# Pairing a minibinder with the strands of a beta-xylosidase domain

An exposed β-strand poses a particular chemical problem. Its backbone offers hydrogen bonds, but water already satisfies them, so a binder must replace that water while fitting its side chains among charged, polar and oily neighbors. Here the strands belong to a beta-xylosidase C-terminal Concanavalin A-like domain-containing protein from Dothideomycetes, and the binder has 78 residues.

Target sequence: MSYHWEALAQHQALVPSDLTKKFSITAPPGCDIWRPSSERNVFDAPAIITKIKASSFQSIEVTVSARWKTLYDQGGILLVFPGGLDIKPGDSRSWIKAGIENEQGTAKLGVVGTHKFSDWSLSPTLDDSGKTTIKFVRKGTVLWVYTVHDGKDIGLREVTWAFLEGRGDDAEIWVGVYAAKPTPDSDNADGKLVVNFEDLKLNTSS

Starting binder: NEIEVQEIELKKNDDGKWVIKIELEDDDGDEYEVNIVRHLNKDYVHYAKYGDVRLELKVDFSDPDEPKLTATELGPDQ

Predicted starting complex, target first:
């Protein structure tokens, strides 16, 4: 199956001609995807996504790595419900992101769900490589988030709201990869983060 | 907006995996839940953040039939 991959409008990522090969996203300092409250909402990090029906989505998997340097350097999978909630104020799109996030001096496995507001959880990586495989799998109305380690799917999050209330039907979703650099480097405020992706696999039903 | 943690529990889901279920409520009275999973029956820790609330969530699997959750509210992250 062939997918149309495109950059989200903010910080225009370069879209490679073949996403089945290794590619990267470069994140400038000061970008993020994060809505912890009605007064704090950021959705400007570079991402490469495809637009599909929610009912066709089965799974997405990618291996992510970088030279993680500064607090909140991150990259991984992003899934967006662009329809949004009818809530105040502003942009209220629901989304899930997961991957590696640098925190307390080391790379962690991070998952953020944002139905209304962002919920953030971190756990230790399973090795010190700075590289992990992240996988989203739809199971009925639920989205499961895994890291894949030594051929095993290791659960991180069960996102129970994901495909409820029409989000699992003919609704469009955006799914792909992202990189973000919320905090500038202390030794170079203009320094960018290069996040590498490989083995991207998107499974859909026709 | 203020986010309040209403309930934290450790429960077994339909697949037989232990899940930390966190129920949250905002100033508008909207409720939502977070389900943190680690599909390894081993001691583990998660860190979680909701608005300005930060948590350390430890699961002790010394007794795999009765694992124990300890939730600790942490101070500000700056």
């Amino acid at each position: 199956m062939s997918y149309h991959w495109e950059a989200l409008a903010q910080h225009q990522a370069l879209v490679p001609s073949d996403l089945t090969k290794k590619f990267s996203i470069t994140a400038p300092p000061g970008c993020d995807i994060w809505r912890p409250s009605s007064e704090r909402n950021v959705f400007d990090a570079p991402a490469i996504i495809t637009k599909i029906k929610a009912s066709s989505f089965q799974s997405i998997e990618v291996t992510v790595s970088a030279r993680w340097k500064t607090l909140y350097d991150q990259g991984g999978i992003l899934l967006v419900f662009p329809g949004g909630l009818d809530i105040k104020p502003g942009d209220s799109r629901s989304w899930i992101k997961a991957g590696i996030e640098n925190e307390q001096g080391t790379a962690k496995l991070g998952v953020v769900g944002t139905h209304k507001f962002s919920d953030w959880s971190l756990s230790p990586t399973l090795d010190d490589s700075g590289k992990t495989t992240i996988k989203f799998v739809r199971k009925g109305t639920v989205l499961w988030v895994y890291t894949v380690h030594d051929g095993k799917d290791i659960g991180l999050r069960e996102v129970t709201w994901a495909f409820l209330e029409g989000r699992g039907d003919d609704a469009e979703i955006w799914v792909g990869v992202y990189a973000a650099k919320p905090t500038p480097d202390s030794d170079n405020a203009d320094g960018k983060l290069v996040v590498n992706f490989e083995d991207l696999k998107l499974n859909t039903s026709s | 907006n203020e986010i309040e943690v209403q309930e934290i529990e450790l429960k077994k889901n339909d697949d037989g995996k232990w899940v930390i279920k966190i129920e949250l409520e905002d100033d508008d009275g909207d409720e939502y839940e977070v389900n943190i999973v680690r599909h390894l029956n081993k001691d583990y820790v998660h860190y979680a953040k909701y608005g300005d609330v930060r948590l350390e969530l430890k699961v002790d699997f010394s007794d795999p039939d009765e694992p124990k959750l300890t939730a600790t509210e942490l101070g500000p992250d700056q």

All structures here are computed, and every effect on binding is a judgment drawn from the modelled interface, not a measurement.

At the start, the binder's strand 3 pairs with the target's backbone at Leu156 and Glu158, and strand 4 does so at Trp120 and Leu122. Binder aspartates gather around the target's Lys116. Each design below alters the working design, the best binder so far, and is compared with it.

## Aspartate 26 to valine, valine 34 to aspartate

What happens when the binder's strands 2 and 3 trade an acid and a hydrophobic residue?

Prediction: The design underperforms in silico. Val26 still lies against the target's Lys116 and Phe117 but cannot form the aspartate's salt bridge, and the binder's Asp28 loses its own bridge to that lysine. Val34 rests on the target's Asp119 and Arg157, whereas Asp34 finds no lasting partner. Repulsion from Asp119 may contribute, though either substitution could be responsible. Both are dropped.

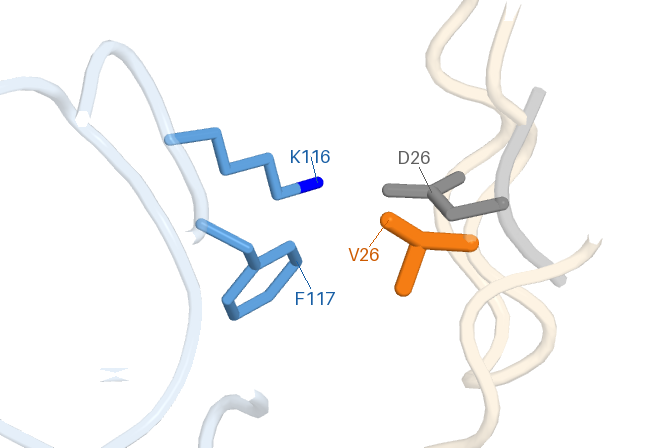
Aspartate 26 to valine beside the target's Lys116 and Phe117, with the old side chain gray, the new one orange and target residues blue. Throughout, dashed lines are the polar contacts of just the one model drawn; only those that persist from model to model count as bonds in the text.

## Aspartate 26 to glutamine, valine 37 to tyrosine, valine 45 to serine

How do more polar side chains fare on strands 2, 3 and 4?

Prediction: Expected affinity stays about level. Gln26 touches the target's Lys116 without a salt bridge, and the binder's Asp27 takes one up as Asp30 lets go. Tyr37 keeps the backbone bond to the target's Leu156, exchanging contact with Arg157 for a hydrogen bond to Glu158. Position 45 only grazes the target either way. Gains and losses may cancel, and the starting binder stays.

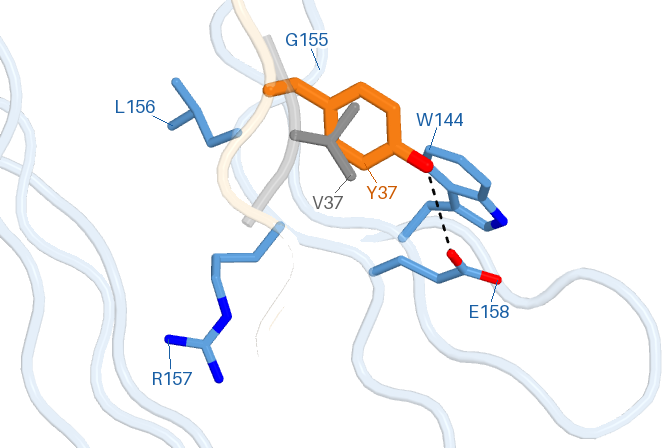
Valine 37 to tyrosine, with the target's Trp144 and Gly155 through Glu158.

## Lysine 17 to leucine, arginine 54 to lysine

What comes of a leucine on strand 2 and a different base on strand 5?

Prediction: Computed affinity rises. Arg54 only brushes the target's Gln104, while Lys54 forms a salt bridge with Glu103 and lies against Trp120, a good match for a charged tip on a hydrocarbon stem. The binder's His39 also gains contact with the target's Pro124 and Leu126. Position 17 has no consistent contact in either form, making Lys54 the likelier but unproven contributor. Both substitutions enter the working design.

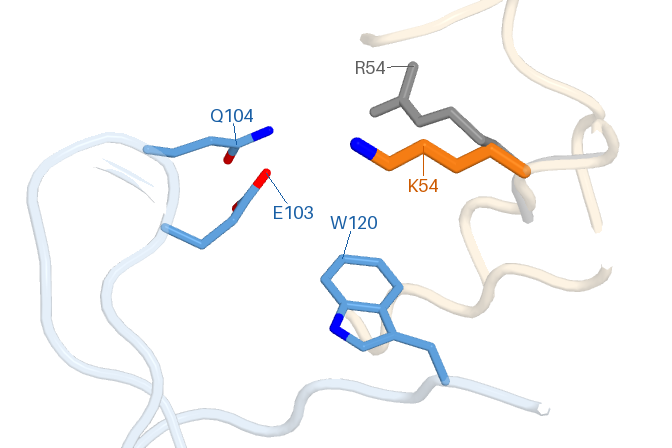
Arginine 54 to lysine near the target's Glu103, Gln104 and Trp120.

## Lysine 21 to histidine, tyrosine 50 to phenylalanine

Does a histidine on strand 2, with one hydroxyl fewer on strand 4, change anything?

Prediction: This is expected to be a stronger binder. The contacts do not explain why: position 21 stays clear of the target, Phe50 rests on the target's Asp119 as tyrosine did, and the binder's His39 loses its hold on Pro124. The hydroxyl at least appears dispensable. Both substitutions are carried forward.

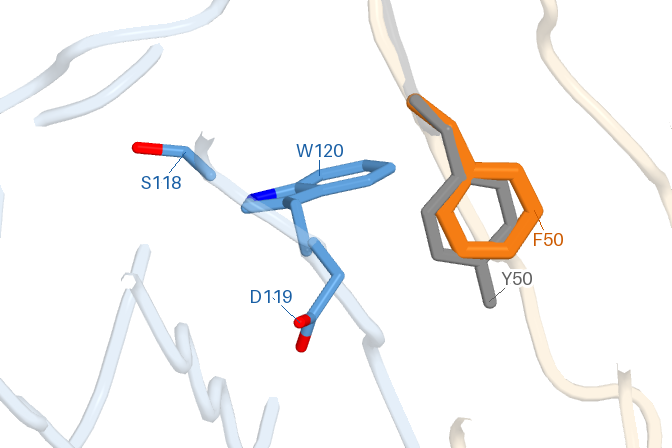
Tyrosine 50 to phenylalanine alongside the target's Ser118, Asp119 and Trp120.

## Leucine 40 to tyrosine

How does an aromatic ring do in the loop after strand 3?

Prediction: The design performs much the same in silico. Leucine and tyrosine both sit against the target's Leu126 and Ile154, so the ring seems to add little to what leucine already covers. Leu40 stays.

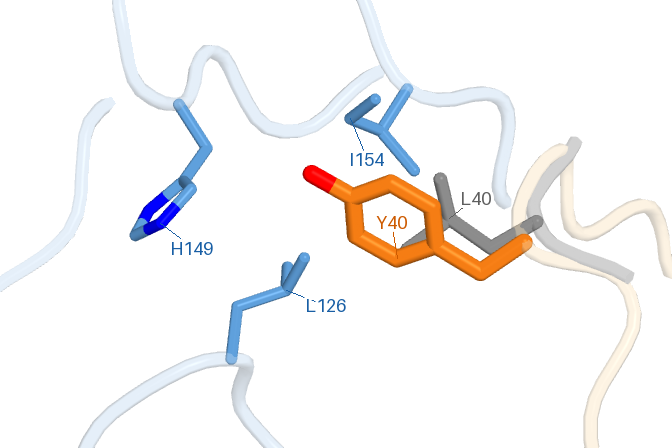
Leucine 40 to tyrosine by the target's Leu126, His149 and Ile154.

## Arginine 38 to alanine, aspartate 43 to asparagine, histidine 46 to tyrosine

What follows from neutralizing two loop residues and enlarging a ring on strand 4?

Prediction: The new design outperforms the working design in silico. His46 hydrogen-bonds to the target's Ser123, whereas Tyr46 lies across Ser123 and Pro124. Aromatic rings often stack well on proline, which may explain the gain. The binder's Lys49 also reaches the target's Trp34. Positions 38 and 43 have no regular contact before or after, though indirect effects remain possible. All three substitutions are kept.

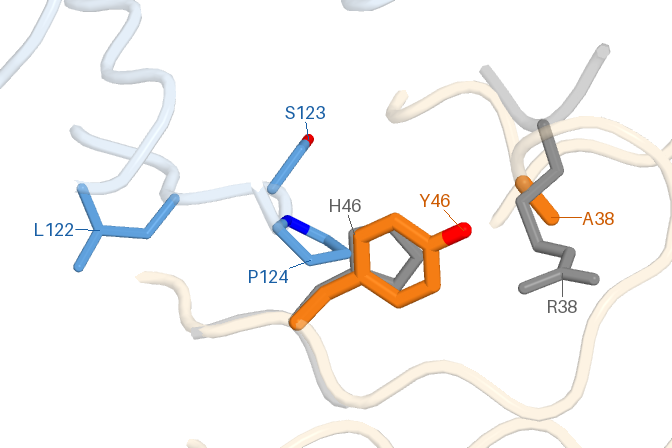
Histidine 46 to tyrosine and arginine 38 to alanine, with the target's Leu122, Ser123 and Pro124.

## Asparagine 1 to serine, aspartate 15 to leucine, aspartate 26 to asparagine

What if the N-terminal residue shrinks while a loop and strand 2 each lose an acid?

Prediction: Modelled affinity hardly moves. Position 1 still skims the target's Ser37. Leu15 settles against the target's Trp144, which aspartate scarcely reached, while Asn26 gives up the salt bridge to Lys116. The new hydrophobic contact may offset that loss, or neither may matter much. None is adopted.

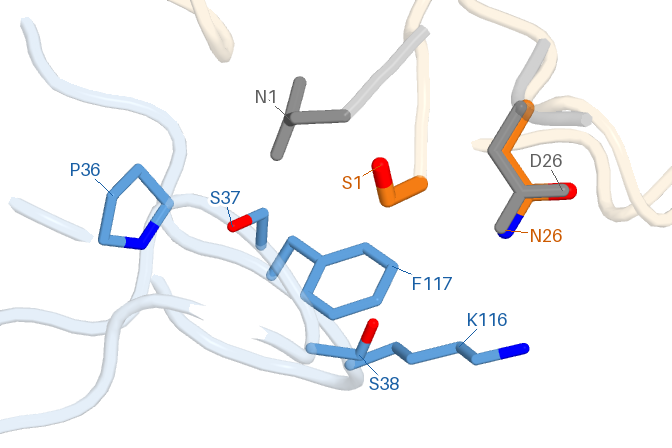
Asparagine 1 to serine and aspartate 26 to asparagine near the target's Pro36 through Ser38, Lys116 and Phe117.

## Aspartate 30 to serine, histidine 39 to aspartate

What is the effect of moving a negative charge from strand 3 to the following loop?

Prediction: Binding is expected to be about as strong as before. Ser30 drops the salt bridge to the target's Lys116, and Asp39 leaves Ile154, which the binder's Leu40 now covers. Neighboring residues plausibly make up for both losses. The working design is unchanged.

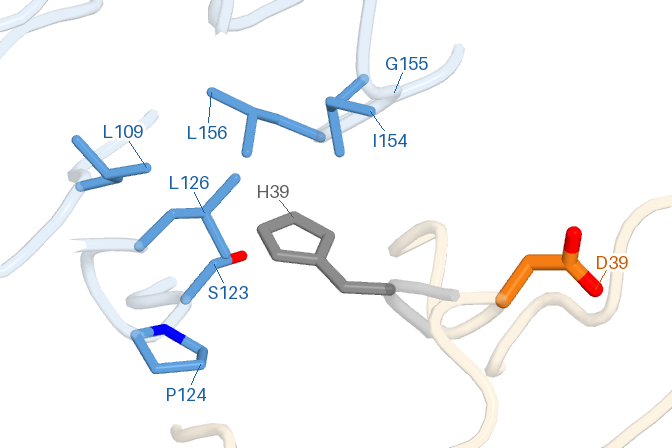
Histidine 39 to aspartate, with target residues including Pro124, Leu126 and Ile154.

## Asparagine 1 to threonine

Does a branched, hydroxyl-bearing residue at the N-terminus make a difference?

Prediction: There is no clear shift in computed affinity. Where Asn1 just grazes the target's Ser37, Thr1 nestles against Ser37 and Phe117 and hydrogen-bonds to Ser38 and Glu39. Bonds at an exposed chain end may gain little over bonds to water. Asn1 remains.

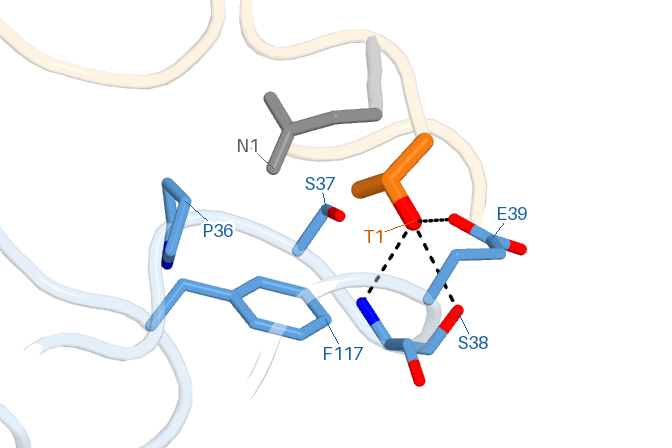
Asparagine 1 to threonine beside the target's Pro36 through Glu39 and Phe117.

## Valine 34 to tryptophan, asparagine 35 to tryptophan, tyrosine 47 to methionine

How does the interface respond to large rings on strand 3 and a flexible chain on strand 4?

Prediction: Expected affinity falls. Trp34 meets the same target residues as valine, Asp119 and Arg157, and Trp35 adds contact with Thr160. Met47 stays against the target's Trp120 but loses tyrosine's side-chain contact with Leu122. The backbone bonds at positions 35 and 47 survive, while the binder's Asp26 and Asp28 lose their salt bridges to Lys116. The added bulk may shift the binder, but no single substitution can be blamed. All are set aside.

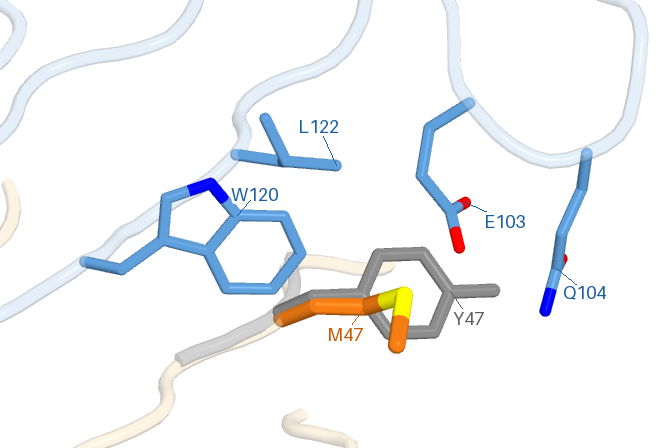
Tyrosine 47 to methionine, with the target's Glu103, Gln104, Trp120 and Leu122.

## Alanine 48 to phenylalanine

What does a ring in place of a methyl group do on strand 4?

Prediction: The result is expected to be a stronger binder. Ala48 hardly reaches the target's Trp120 and Ser121, while Phe48 rests on Asp119. The binder's Phe50 spreads onto the target's Phe117 and Ser118, and Asn35 gains a hydrogen bond to Glu158. Some contacts disappear, including the salt bridge from the binder's Lys54 to Glu103. This substitution comes alone, so it earns the credit, probably by filling space that alanine leaves open. Phe48 joins the working design.

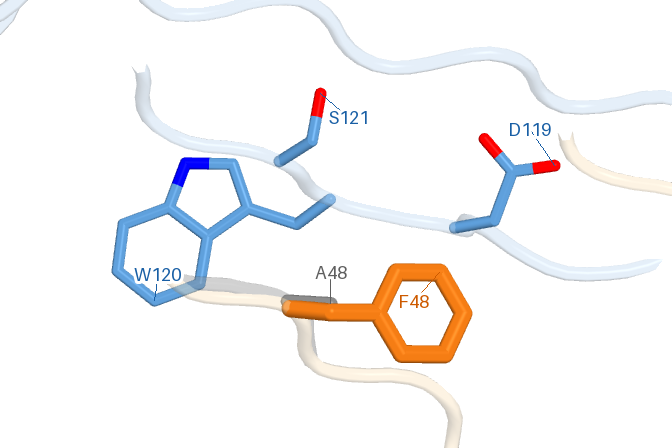
Alanine 48 to phenylalanine over the target's Asp119, Trp120 and Ser121.

## Valine 45 to alanine, phenylalanine 50 to asparagine

How do two smaller side chains on strand 4 fare?

Prediction: The design underperforms in silico by a wide margin. Phe50 covers the target's Phe117 through Asp119, but Asn50 leaves that stretch for Pro36. Ala45 makes a backbone bond to the target's Leu122, where valine only brushed Pro124, suggesting that the strand has slipped. Since an earlier design tolerates serine at 45, the lost ring is the likelier cause. Neither substitution is kept.

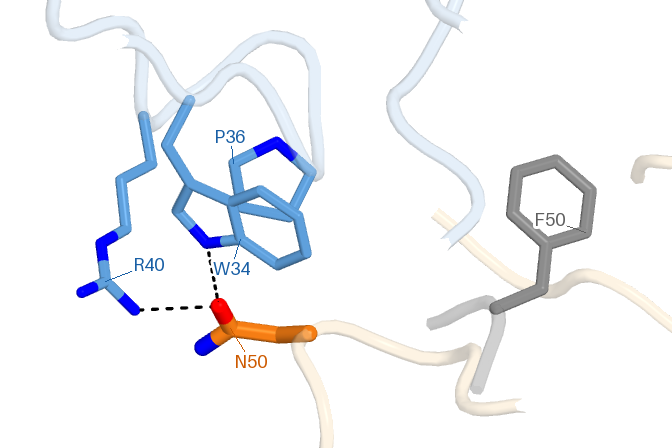
Phenylalanine 50 to asparagine near the target's Trp34, Pro36 and Arg40, with the old binder laid onto the new pose.

## Glutamate 33 to lysine

What does reversing a charge on strand 3 do?

Prediction: Computed affinity is essentially unchanged. Glu33 touches and hydrogen-bonds to the target's Thr160, which Lys33 only skims. That bond seems to contribute little, and Glu33 stays.

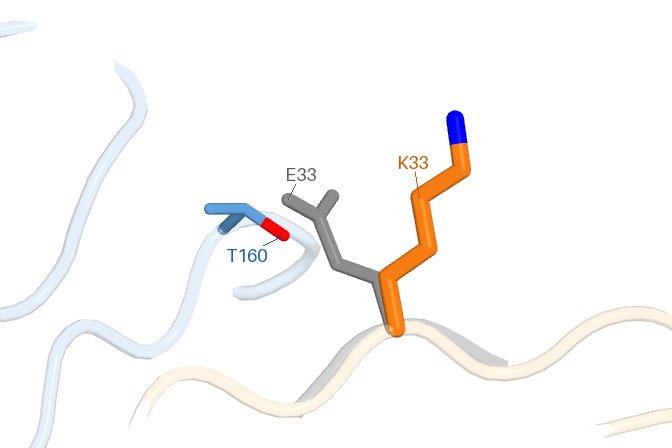
Glutamate 33 to lysine next to the target's Thr160.

## Isoleucine 36 to methionine, valine 37 to tryptophan

What happens when neighboring branched residues on strand 3 give way to longer ones?

Prediction: This is expected to be a much weaker binder. Met36 retains isoleucine's contacts with the target's Ser121 and Arg157. Trp37 keeps the backbone bond to Leu156 but trades Arg157 for Trp144, which the binder's Leu17, by now in contact with it, loses. These changes hardly explain so large a drop. Tyrosine was tolerated at 37, so a ring as such is probably not the problem; tryptophan's greater bulk, or losing both strand-favoring β-branched residues, might be. Both substitutions are discarded.

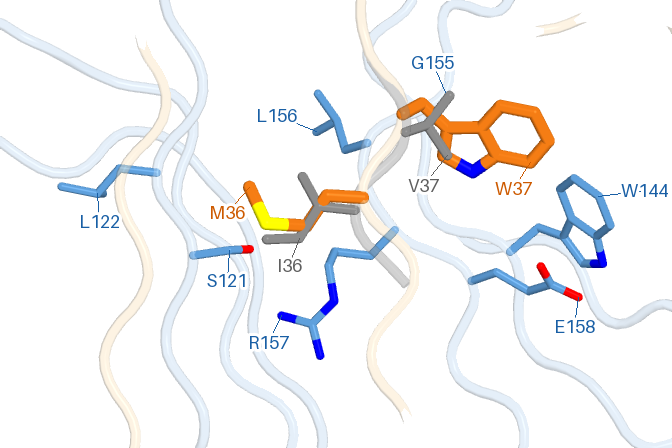
Valine 37 to tryptophan and isoleucine 36 to methionine, with target residues including Ser121, Trp144, Leu156 and Arg157.

## Tyrosine 32 to phenylalanine, isoleucine 36 to valine

Does trimming a hydroxyl and a methyl group from strand 3 matter?

Prediction: The two designs are about even in silico. Phe32 lies against the target's Lys116 just as tyrosine does. Val36 loses Ser121 but keeps Arg157, and remains β-branched. Neither trimmed group appears essential, and the working design stands.

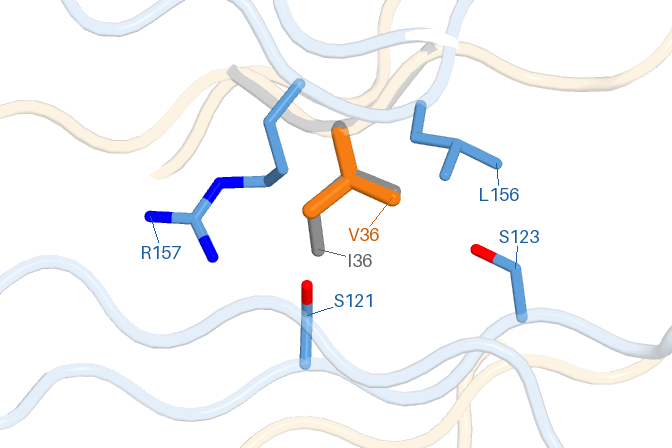
Isoleucine 36 to valine among the target's Ser121, Ser123, Leu156 and Arg157.

## The final design

The best design overall is the one that introduces Phe48, and it also carries Leu17, His21, Ala38, Asn43, Tyr46, Phe50 and Lys54. It far outperforms the starting binder in silico, with a confidently modelled interface.

Final binder: NEIEVQEIELKKNDDGLWVIHIELEDDDGDEYEVNIVAHLNKNYVYYFKFGDVKLELKVDFSDPDEPKLTATELGPDQ

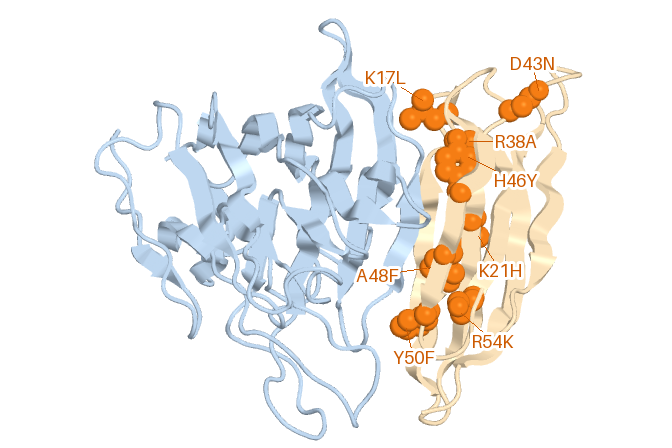
The final complex, with the target pale blue, the binder pale orange and side chains that differ from the start as orange spheres.

## What this target wants

The predictions favor a binder that pairs its backbone with both target strands: binder positions 35 and 37 with Glu158 and Leu156, and positions 47 and 49 with Leu122 and Trp120.

On strand 4, they favor aromatic side chains: tyrosine at 46 over the target's Ser123 and Pro124, phenylalanine at 48 against Asp119, and phenylalanine at 50 along Phe117 through Asp119. Phe48 has the most direct support, since the others arrive with additional substitutions. On strand 3, compact β-branched residues at 34, 36 and 37 are the safest modelled choice, although tyrosine is tolerated at 37.

Binder aspartates at 26, 28 and 30 complement the target's Lys116, but Asp26 or Asp30 can be replaced in some combinations without a predicted cost. Binder positions 1, 33, 39 and 40 also accept the alternatives tried.

The predictions argue against a small polar residue at 50, an acid at 34, and tryptophans crowded into strand 3, with the caution that each appears only alongside other substitutions.